# Mutating an antibody against a bacterial monooxygenase

The target was a bacterial antibiotic biosynthesis monooxygenase, or possibly one domain of it. The site lay along a helical stretch near its C-terminus and the loops on either side.

Target sequence: MFAVIYRFKLKPQQEKSYQQYWRTIVNYFVKHRGAMGCCLHKGEDGLWLAYSRWPDKATRDAAWPGGQAPNENLPIEIKETIRKMQAIRQENQDLEQYDELCFDVVEDLLNFVDA

Starting antibody Fv: VH: QVQLTESGPGLVAPSQSLSITCTVSGFSLTRSLVHWVRQPPGKGLEWLVVIRSSGRTYYNSALKSRLSISKDNSKSQVFLKMNSLQTDDTAMYYCARFGSSGYWGQGTTLTVSS VL: DIELTQSPATLSVTPGDSVSLSCRASQSNITPIHWYQQKSHESPRLLIKYDSRLDSGIPSRFSGSGSGTDFTLSINSVETEDFGMYFCQQRDNWQLTFGGGTKLEIK

The predicted pose of the binder on its target:
């Protein structure tokens, strides 16, 4: 089990659109590219965190080859959604930059229970 | 105000090494990345390398064996080194930062000549 | 790797003409295109960011368009100050790719 954490800032007017793009992309990757899901978090200081799960590093690397799309056969709708998300990310990354963090999941005690 | 300023040796003999410095102000190297780009006389722009806030680097694959980049966050300086210079390394060398706008230094000319 | 091919290499025009400069990506990509102007002996200047947004202080006679692999910079009614080089640029996986450039020159 492999996890990737993304950190980034969003401007207030970008938040709704970013969530919509993120949802569209994550649903596609879960259905078609082996992703196990993602939790998107908003912190108190305007810092956002995305927690992403994959079966292993190789599956993640094959699905999302560093933002390049060699041998990639994504639907046009998904490519356009990624372009919109990347525009937001690139703008905010150049203002404040956060590296992705990669982890092996050692123990998973997450519990999804209805409140 | 975001500013980048390159400084380098100007003239270097073939087979020697280039060392050029980018001094930045108006932003922090702990939160932003810096690129190096060169432009041979009368030619287009060629990307060389980026150093990210974390210190992680990505190099132009054609030049990777000759390039190294480092930085000193406390001095707001980024350092580019290129080994085994040849006459076709003669160019204007820029450091640059991108994002909501594009910020370039004024460039520093390197001439590789005997 | 994504390559950016600009055409034509040179455009010779009279001030007042309208022109279009082409930038073609070697494959359909997922990152935005940016456009730079460079005048003789100057650093590049950002004109258009994220496919179609004007940078601050750029005249409205400039516009960017395109999607997929085909992107265009348009200049409506070229002025004498517009002559120079134009480059398209893309960032992917922290790496930059520049087009070869289009020279806009007086006829």
């Amino acid at each position: 089990m492999f996890a990737v954490i993304y950190r980034f800032k969003l401007k207030p007017q970008q938040e709704k659109s970013y969530q919509q793009y993120w949802r569209t992309i994550v649903n596609y990757f879960v259905k078609h590219r082996g992703a196990m899901g993602c939790c998107l978090h908003k912190g108190e200081d305007g810092l956002w965190l995305a927690y992403s799960r994959w079966p292993d590093k190789a599956t993640r690397d094959a699905a999302w080859p560093g933002g390049q799309a060699p041998n990639e056969n994504l639907p046009i709708e998904i490519k356009e959604t990624i372009r919109k998300m990347q525009a937001i990310r690139q703008e905010n990354q150049d203002l404040e930059q956060y590296d992705e963090l990669c982890f092996d999941v050692v123990e998973d005690l997450l519990n999804f229970v209805d409140a | 105000q975001v500013q980048l300023t390159e400084s380098g040796p100007g003239l270097v003999a073939p087979s020697q090494s280039l060392s050029i410095t980018c001094t930045v102000s108006g932003f922090s190297l702990t939160r932003s990345l810096v690129h190096w780009v060169r432009q041979p006389p009368g030619k287009g722009l060629e990307w060389l390398v980026v150093i990210r806030s974390s210190g992680r680097t990505y190099y132009n694959s054609a030049l990777k064996s000759r390039l190294s980049i480092s930085k000193d966050n406390s001095k707001s300086q980024v350092f580019l080194k290129m080994n085994s210079l040849q006459t076709d390394d003669t160019a204007m060398y820029y450091c640059a930062r991108f994002g909501s706008s594009g910020y370039w230094g004024q460039g520093t000319t390197l001439t590789v000549s005997s | 790797d994504i390559e950016l091919t600009q055409s034509p290499a040179t455009l010779s025009v009279t001030p007042g003409d309208s022109v279009s400069l082409s930038c073609r990506a070697s494959q359909s990509n997922i990152t935005p295109i940016h456009w730079y102007q460079q005048k003789s002996h100057e650093s590049p200047r950002l004109l258009i960011k994220y496919d179609s947004r004007l940078d601050s202080g750029i005249p409205s006679r400039f516009s960017g368009s395109g999607s997929g692999t085909d992107f265009t910079l348009s200049i409506n009614s070229v002025e004498t100050e517009d002559f120079g080089m134009y480059f398209c640029q893309q960032r992917d996986n922290w790496q930059l790719t520049f087009g070869g450039g289009t020279k806009l020159e007086i006829k």

Residues are numbered sequentially along each chain, not by an antibody numbering scheme. Every structure and outcome here was a computed prediction, and none was measured in a laboratory. Each trial mutated the incumbent, meaning the best design so far, and was compared with it.

## Trial 1: Heavy-chain S100Q

Heavy-chain S100, in CDR-H3, only grazed target E91 and L95. With S100Q introduced, predicted binding stayed about the same, and the mutation was not kept.

The longer glutamine rested against target L95, and light-chain N29 gained a backbone hydrogen bond to target R83. These additions apparently counted for little.

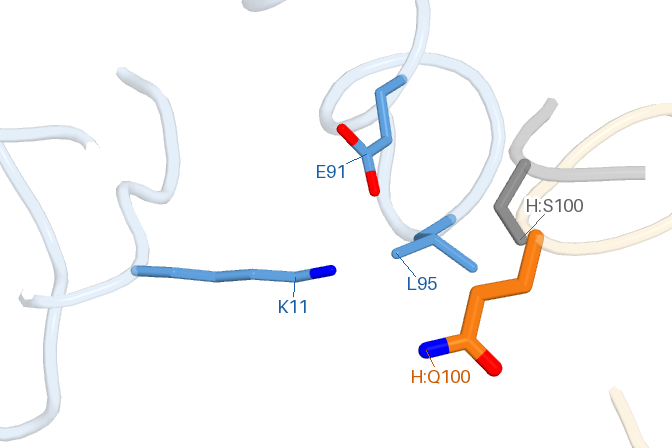
Heavy-chain S100Q beside target K11, E91 and L95, with the old side chain gray, the new one orange and target residues blue. Throughout, dashed lines are the polar contacts of just the one model drawn; the description keeps to bonds found in a majority of the models.

## Trial 2: Heavy-chain R31L

Heavy-chain R31, in CDR-H1, made slight contact with target L95, E96 and Q97. Taken alone, R31L was predicted to bind about as tightly as the incumbent, which stayed.

Leucine likewise only skimmed the target, suggesting that the positive charge had contributed little. New contacts from light-chain S28 to target N71 and E72, and from light-chain I30 to target P65, brought no net gain.

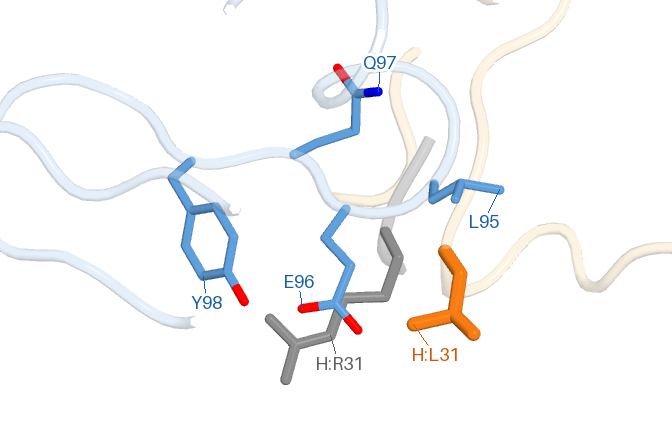
Heavy-chain R31L near target L95, E96, Q97 and Y98.

## Trial 3: Heavy-chain S32N

Heavy-chain S32, in CDR-H1, hydrogen-bonded to the backbone of target D94. For S32N, predicted binding was steady, and serine was retained.

Asparagine lost that bond and merely brushed target D94 and L95. New contacts from light-chain N29 to target R83 and light-chain T31 to target Q86 may have compensated.

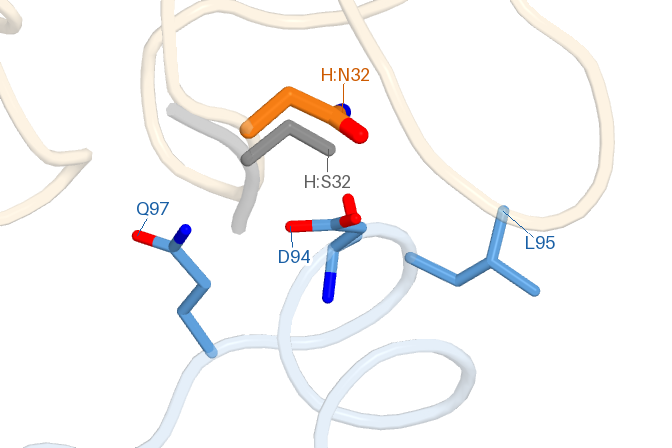
Heavy-chain S32N with target D94, L95 and Q97.

## Trial 4: Heavy-chain S53M and light-chain R91H

Heavy-chain S53, in CDR-H2, hydrogen-bonded to target Q97. Light-chain R91, in CDR-L3, lay against target Q90, hydrogen-bonded to Q90 and Q93, and formed a salt bridge with D94. Where S53M and R91H were made together, predicted affinity fell sharply, and both were discarded.

The variant could not be placed reliably on the target. Methionine lacks serine's hydroxyl and histidine lacks arginine's reach, but this trial could not separate their effects.

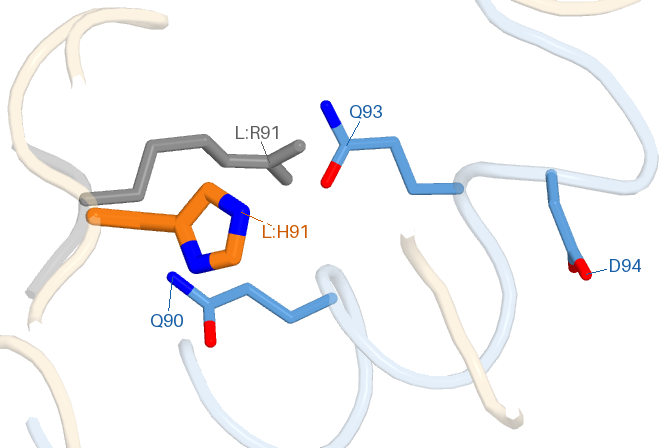
Light-chain R91H with target Q90, Q93 and D94.

## Trial 5: Light-chain Y50R

Light-chain Y50, in CDR-L2, covered target A87, Q90 and E91 and hydrogen-bonded to the E91 backbone. With Y50R introduced, predicted binding weakened, so tyrosine stayed.

No dependable binding geometry emerged. Arginine might seem a good partner for target E91, but light-chain R53 already paired with it, and the flat ring probably suited the helix surface better.

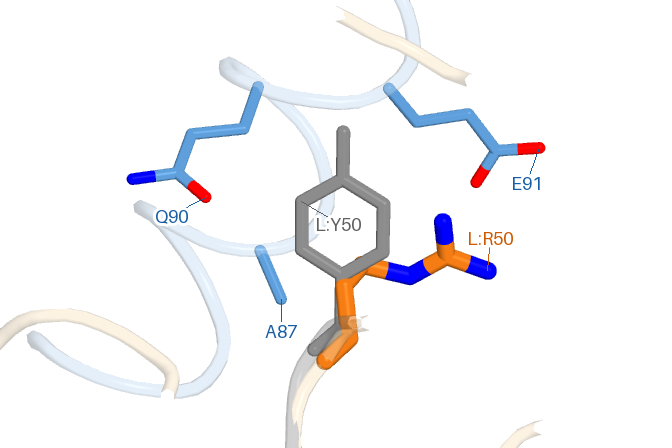
Light-chain Y50R with target A87, Q90 and E91.

## Trial 6: Light-chain P32N and Y50R

Light-chain P32, in CDR-L1, sat against target A87 and Q90, the patch that light-chain Y50 also covered. Taken together, P32N and Y50R were predicted to bind less tightly than the incumbent, and neither was kept.

The placement was again uncertain. Y50R alone had already lowered predicted binding, so the result showed only that P32N did not rescue it.

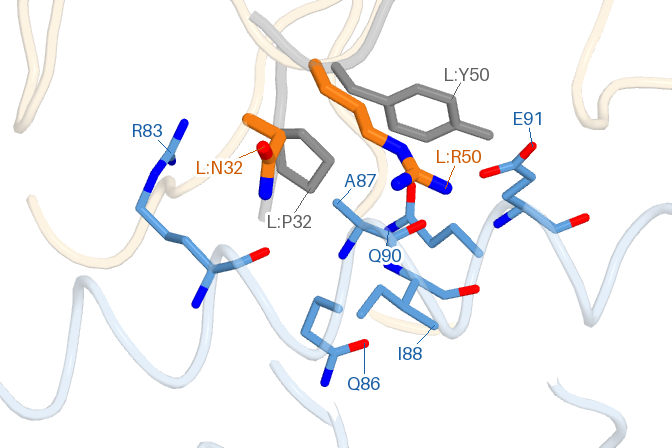
Light-chain P32N and Y50R, laid onto the incumbent's pose, near target R83, Q86, A87, Q90 and E91.

## Trial 7: Light-chain R91N

Light-chain R91 stretched across target Q90, Q93 and D94. For R91N, predicted binding was far lower, and the incumbent stood.

There was no trustworthy pose to inspect. Asparagine can form hydrogen bonds, but it may have been too small to cover this part of the helix.

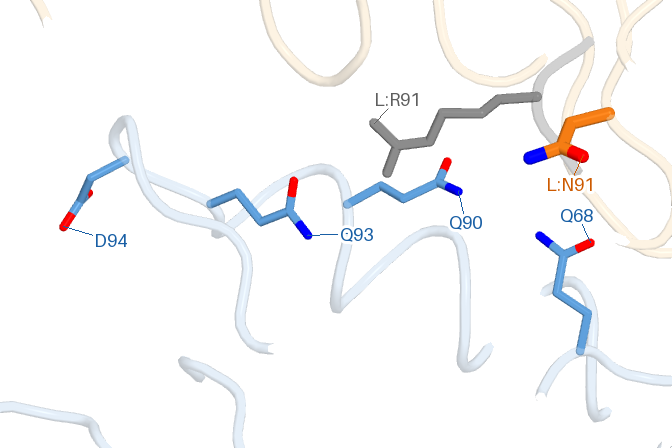
Light-chain R91N with target Q68, Q90, Q93 and D94.

## Trial 8: Light-chain R91H

Here histidine alone replaced light-chain R91, the partner of target Q90, Q93 and D94. Where R91H was made, predicted affinity was preserved, leaving the incumbent in place.

The ring lay against target Q90 and Q93 and hydrogen-bonded to Q93, without the salt bridge to D94. Light-chain W94 lost its contact with target Q93, while gains included a salt bridge from heavy-chain R56 to target D99. Covering the helix seemed to matter more than charge. The result also pointed to heavy-chain S53M, alone or in combination, as the problem in trial 4.

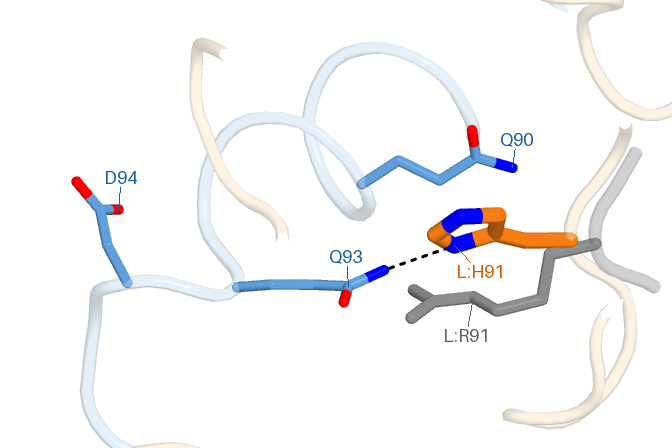
Light-chain R91H beside target Q90, Q93 and D94.

## Trial 9: Heavy-chain R52Y and light-chain N93K

Heavy-chain R52, in CDR-H2, formed a salt bridge with target D99, while light-chain N93, in CDR-L3, grazed target G66 and Q68. With R52Y and N93K introduced, predicted binding weakened, and the pair was dropped.

The model gave no reliable arrangement. Removing the charge opposite target D99 was a plausible cause, although N93K could have contributed.

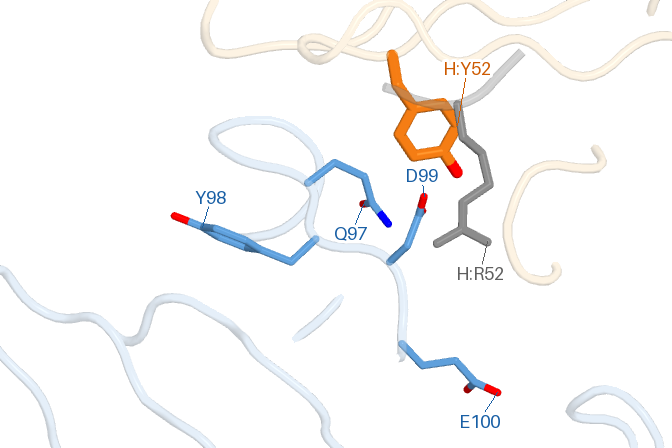
Heavy-chain R52Y with target Q97, Y98, D99 and E100.

## Trial 10: Light-chain D51S and Q95E

Light-chain D51, in CDR-L2, formed a salt bridge with target R83, and light-chain Q95, in CDR-L3, had marginal contact with target Q68. Taken together, D51S and Q95E were predicted to bind far less tightly than the incumbent, which remained.

The complex could not be modelled with confidence. Serine cannot balance the charge of target R83, making D51S the likelier cause, but neither mutation was tested alone.

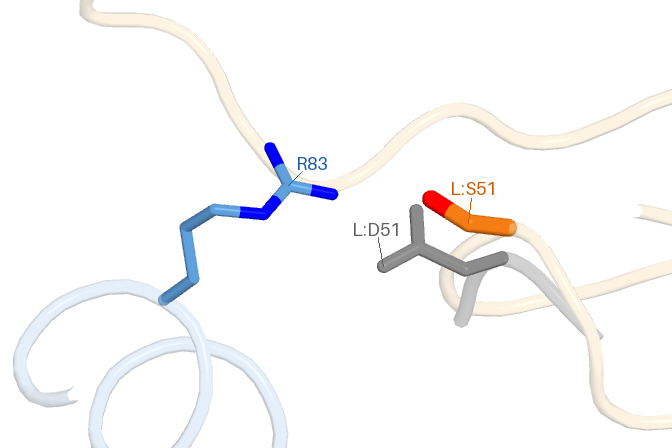
Light-chain D51S, laid onto the incumbent's pose, beside target R83.

## Trial 11: Heavy-chain R31K and S32Q

Heavy-chain R31 skimmed target L95 through Q97, and heavy-chain S32 hydrogen-bonded to the target D94 backbone. For R31K with S32Q, predicted binding was higher, and this variant became the incumbent.

Lysine remained peripheral, while glutamine hydrogen-bonded to the backbones of target D94 and L95. Heavy-chain S100 and light-chain N29 gained backbone hydrogen bonds to target D94 and R83, respectively. Glutamine's extra reach over serine and asparagine may have helped, though the credit belonged to the pair.

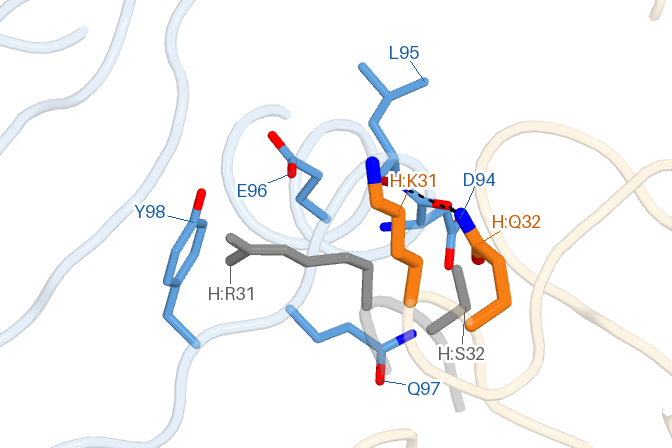
Heavy-chain R31K and S32Q along target D94, L95, E96, Q97 and Y98.

## Trial 12: Light-chain I30L

Light-chain I30, in CDR-L1, nestled against target K79 and I82. Where I30L was made, predicted affinity climbed, and the mutation was carried forward.

Leucine kept those contacts and added target R83, while light-chain Y50 gained contact with target Q90. Branching one carbon farther from the backbone probably gave a better fit against I82 and the hydrocarbon stems of K79 and R83. The gain came despite heavy-chain Q32, G99 and S100 losing hydrogen bonds to target D94.

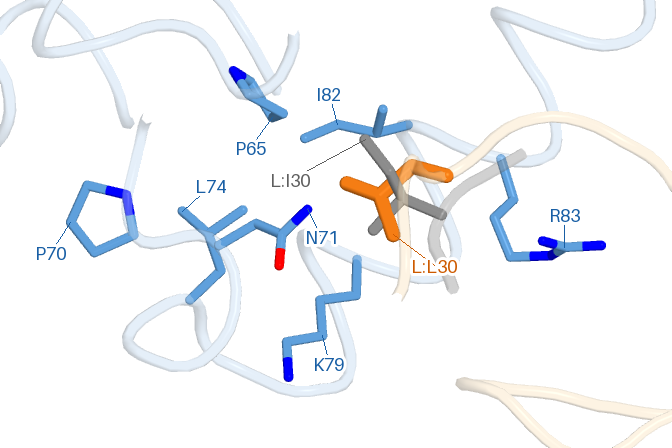
Light-chain I30L among target N71, L74, K79, I82 and R83.

## Trial 13: Light-chain P32A

Light-chain P32 rested on target A87 and Q90. With P32A introduced, predicted binding weakened greatly, so proline stayed.

Alanine only brushed target R83, and light-chain Y50 lost its contact with target Q90. Proline probably both filled space against the helix and held CDR-L1 in shape, with a ring that alanine lacks.

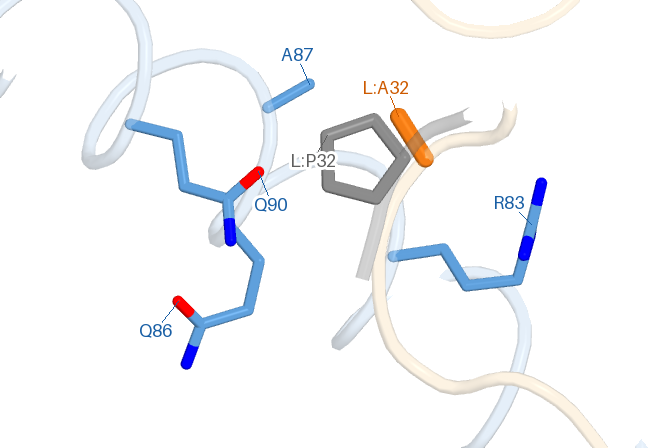
Light-chain P32A with target R83, Q86, A87 and Q90.

## Trial 14: Heavy-chain Q32K and light-chain R91S

In the incumbent, heavy-chain Q32 hydrogen-bonded to the target L95 backbone, and light-chain R91 engaged target Q90 and D94. Taken together, Q32K and R91S were predicted to bind less tightly, and both were set aside.

Lysine lay against target D94 and bonded to its backbone, but serine scarcely reached target Q90. Heavy-chain L33 also lost contact with target Q97, although heavy-chain S100 and light-chain Y50 gained hydrogen bonds. The loss fitted a need for bulk at light-chain position 91, without clearing Q32K.

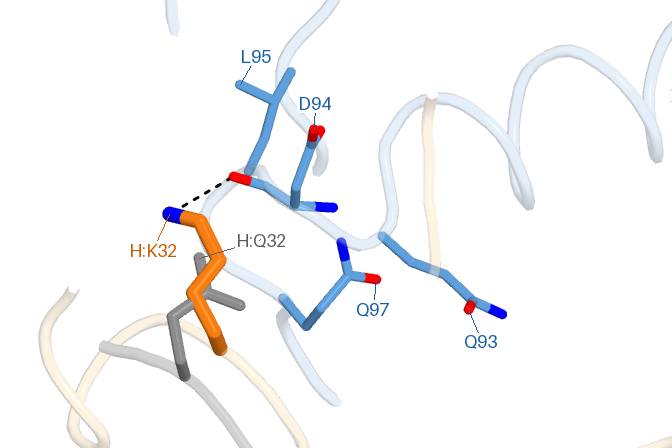
Heavy-chain Q32K with target Q93, D94, L95 and Q97.

## Trial 15: Heavy-chain R52K

Heavy-chain R52 still paired with target D99. For R52K, predicted binding was higher, and the variant became the incumbent.

Lysine kept the salt bridge, while heavy-chain R56 lost its own to the same aspartate. A positive charge at heavy-chain position 52 seemed useful, consistent with trial 9, but the contacts did not explain lysine's advantage.

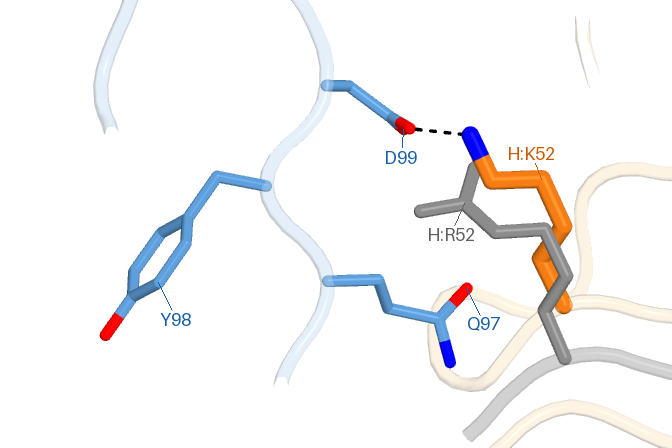
Heavy-chain R52K with target Q97, Y98 and D99.

## Trial 16: Light-chain N29L and R91W

Light-chain N29, in CDR-L1, bonded through its backbone to target R83. Light-chain R91 lay on target Q90, hydrogen-bonded to it, and formed a salt bridge with D94. Where N29L and R91W were made, predicted affinity climbed, and both were carried forward.

Leucine kept the backbone bond. Tryptophan gave up the salt bridge but covered target Q90 and Q93, retaining a backbone bond to Q90. Heavy-chain K31 now engaged target E96 and Q97, and heavy-chain Q32 regained its bond to target D94. Light-chain W94 and Y50 lost some contacts. As with histidine, a ring seemed to suit the glutamines' flat amides, though neither mutation was isolated.

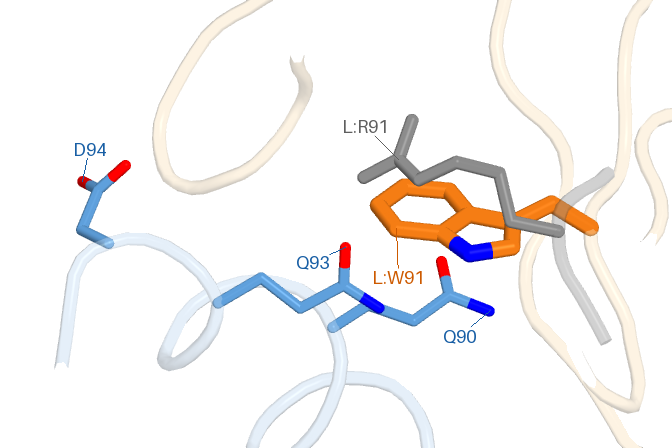
Light-chain R91W with target Q90, Q93 and D94.

## Trial 17: Light-chain I33L

Light-chain I33, in CDR-L1, had only slight contact with target R83. With I33L introduced, predicted binding stayed about the same, and isoleucine was retained.

Leucine was equally remote, which probably explained the indifference, although heavy-chain Q32 stopped resting against target D94.

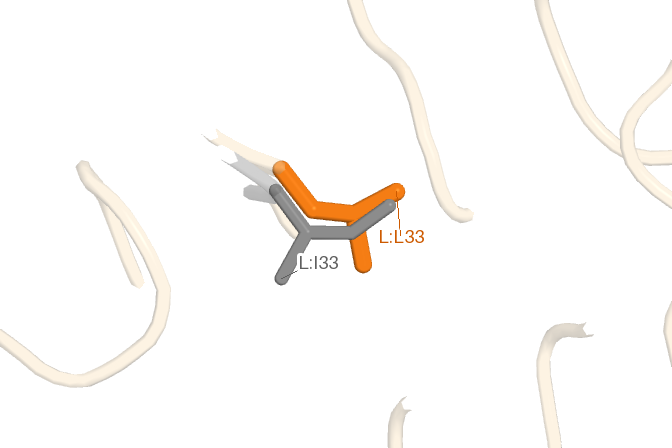
Light-chain I33L, with no target residue close enough to be drawn.

## The best design and what the target wants

The best design came from trial 16 and was predicted, with a confidently modelled interface, to bind far better than the start. It carried heavy-chain R31K, S32Q and R52K, and light-chain N29L, I30L and R91W.

Final sequence: VH: QVQLTESGPGLVAPSQSLSITCTVSGFSLTKQLVHWVRQPPGKGLEWLVVIKSSGRTYYNSALKSRLSISKDNSKSQVFLKMNSLQTDDTAMYYCARFGSSGYWGQGTTLTVSS VL: DIELTQSPATLSVTPGDSVSLSCRASQSLLTPIHWYQQKSHESPRLLIKYDSRLDSGIPSRFSGSGSGTDFTLSINSVETEDFGMYFCQQWDNWQLTFGGGTKLEIK

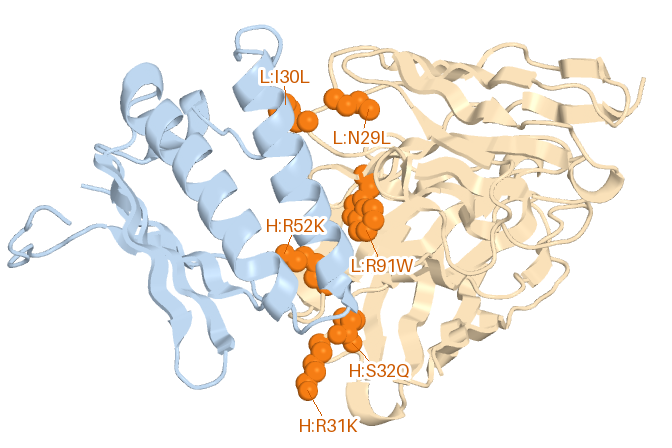
The whole final complex, with the target pale blue, the binder pale orange and side chains that differ from the start as orange spheres.

The predictions favored close-fitting light-chain residues along the target helix: leucine at position 30 against target K79 and I82, proline at 32 and tyrosine at 50 over target A87 and Q90, and a large side chain at 91 over target Q90 and Q93. Tryptophan filled that last role in the best design, without needing a charge.

Around this core, the favored design matched charges, with light-chain D51 opposite target R83, light-chain R53 opposite target E91, heavy-chain R97 opposite target D94, and heavy-chain K52 opposite target D99. Polar heavy-chain Q32, S53, S54 and S100 supplied hydrogen bonds along target D94 through D99. Several of these roles rested on modelled contacts alone.

The predictions argued most directly against shrinking light-chain P32, placing arginine at light-chain 50, or putting a small residue at light-chain 91. On weaker evidence from paired mutations, they also favored keeping the charged partners of target R83 and D99 and avoiding methionine at heavy-chain 53.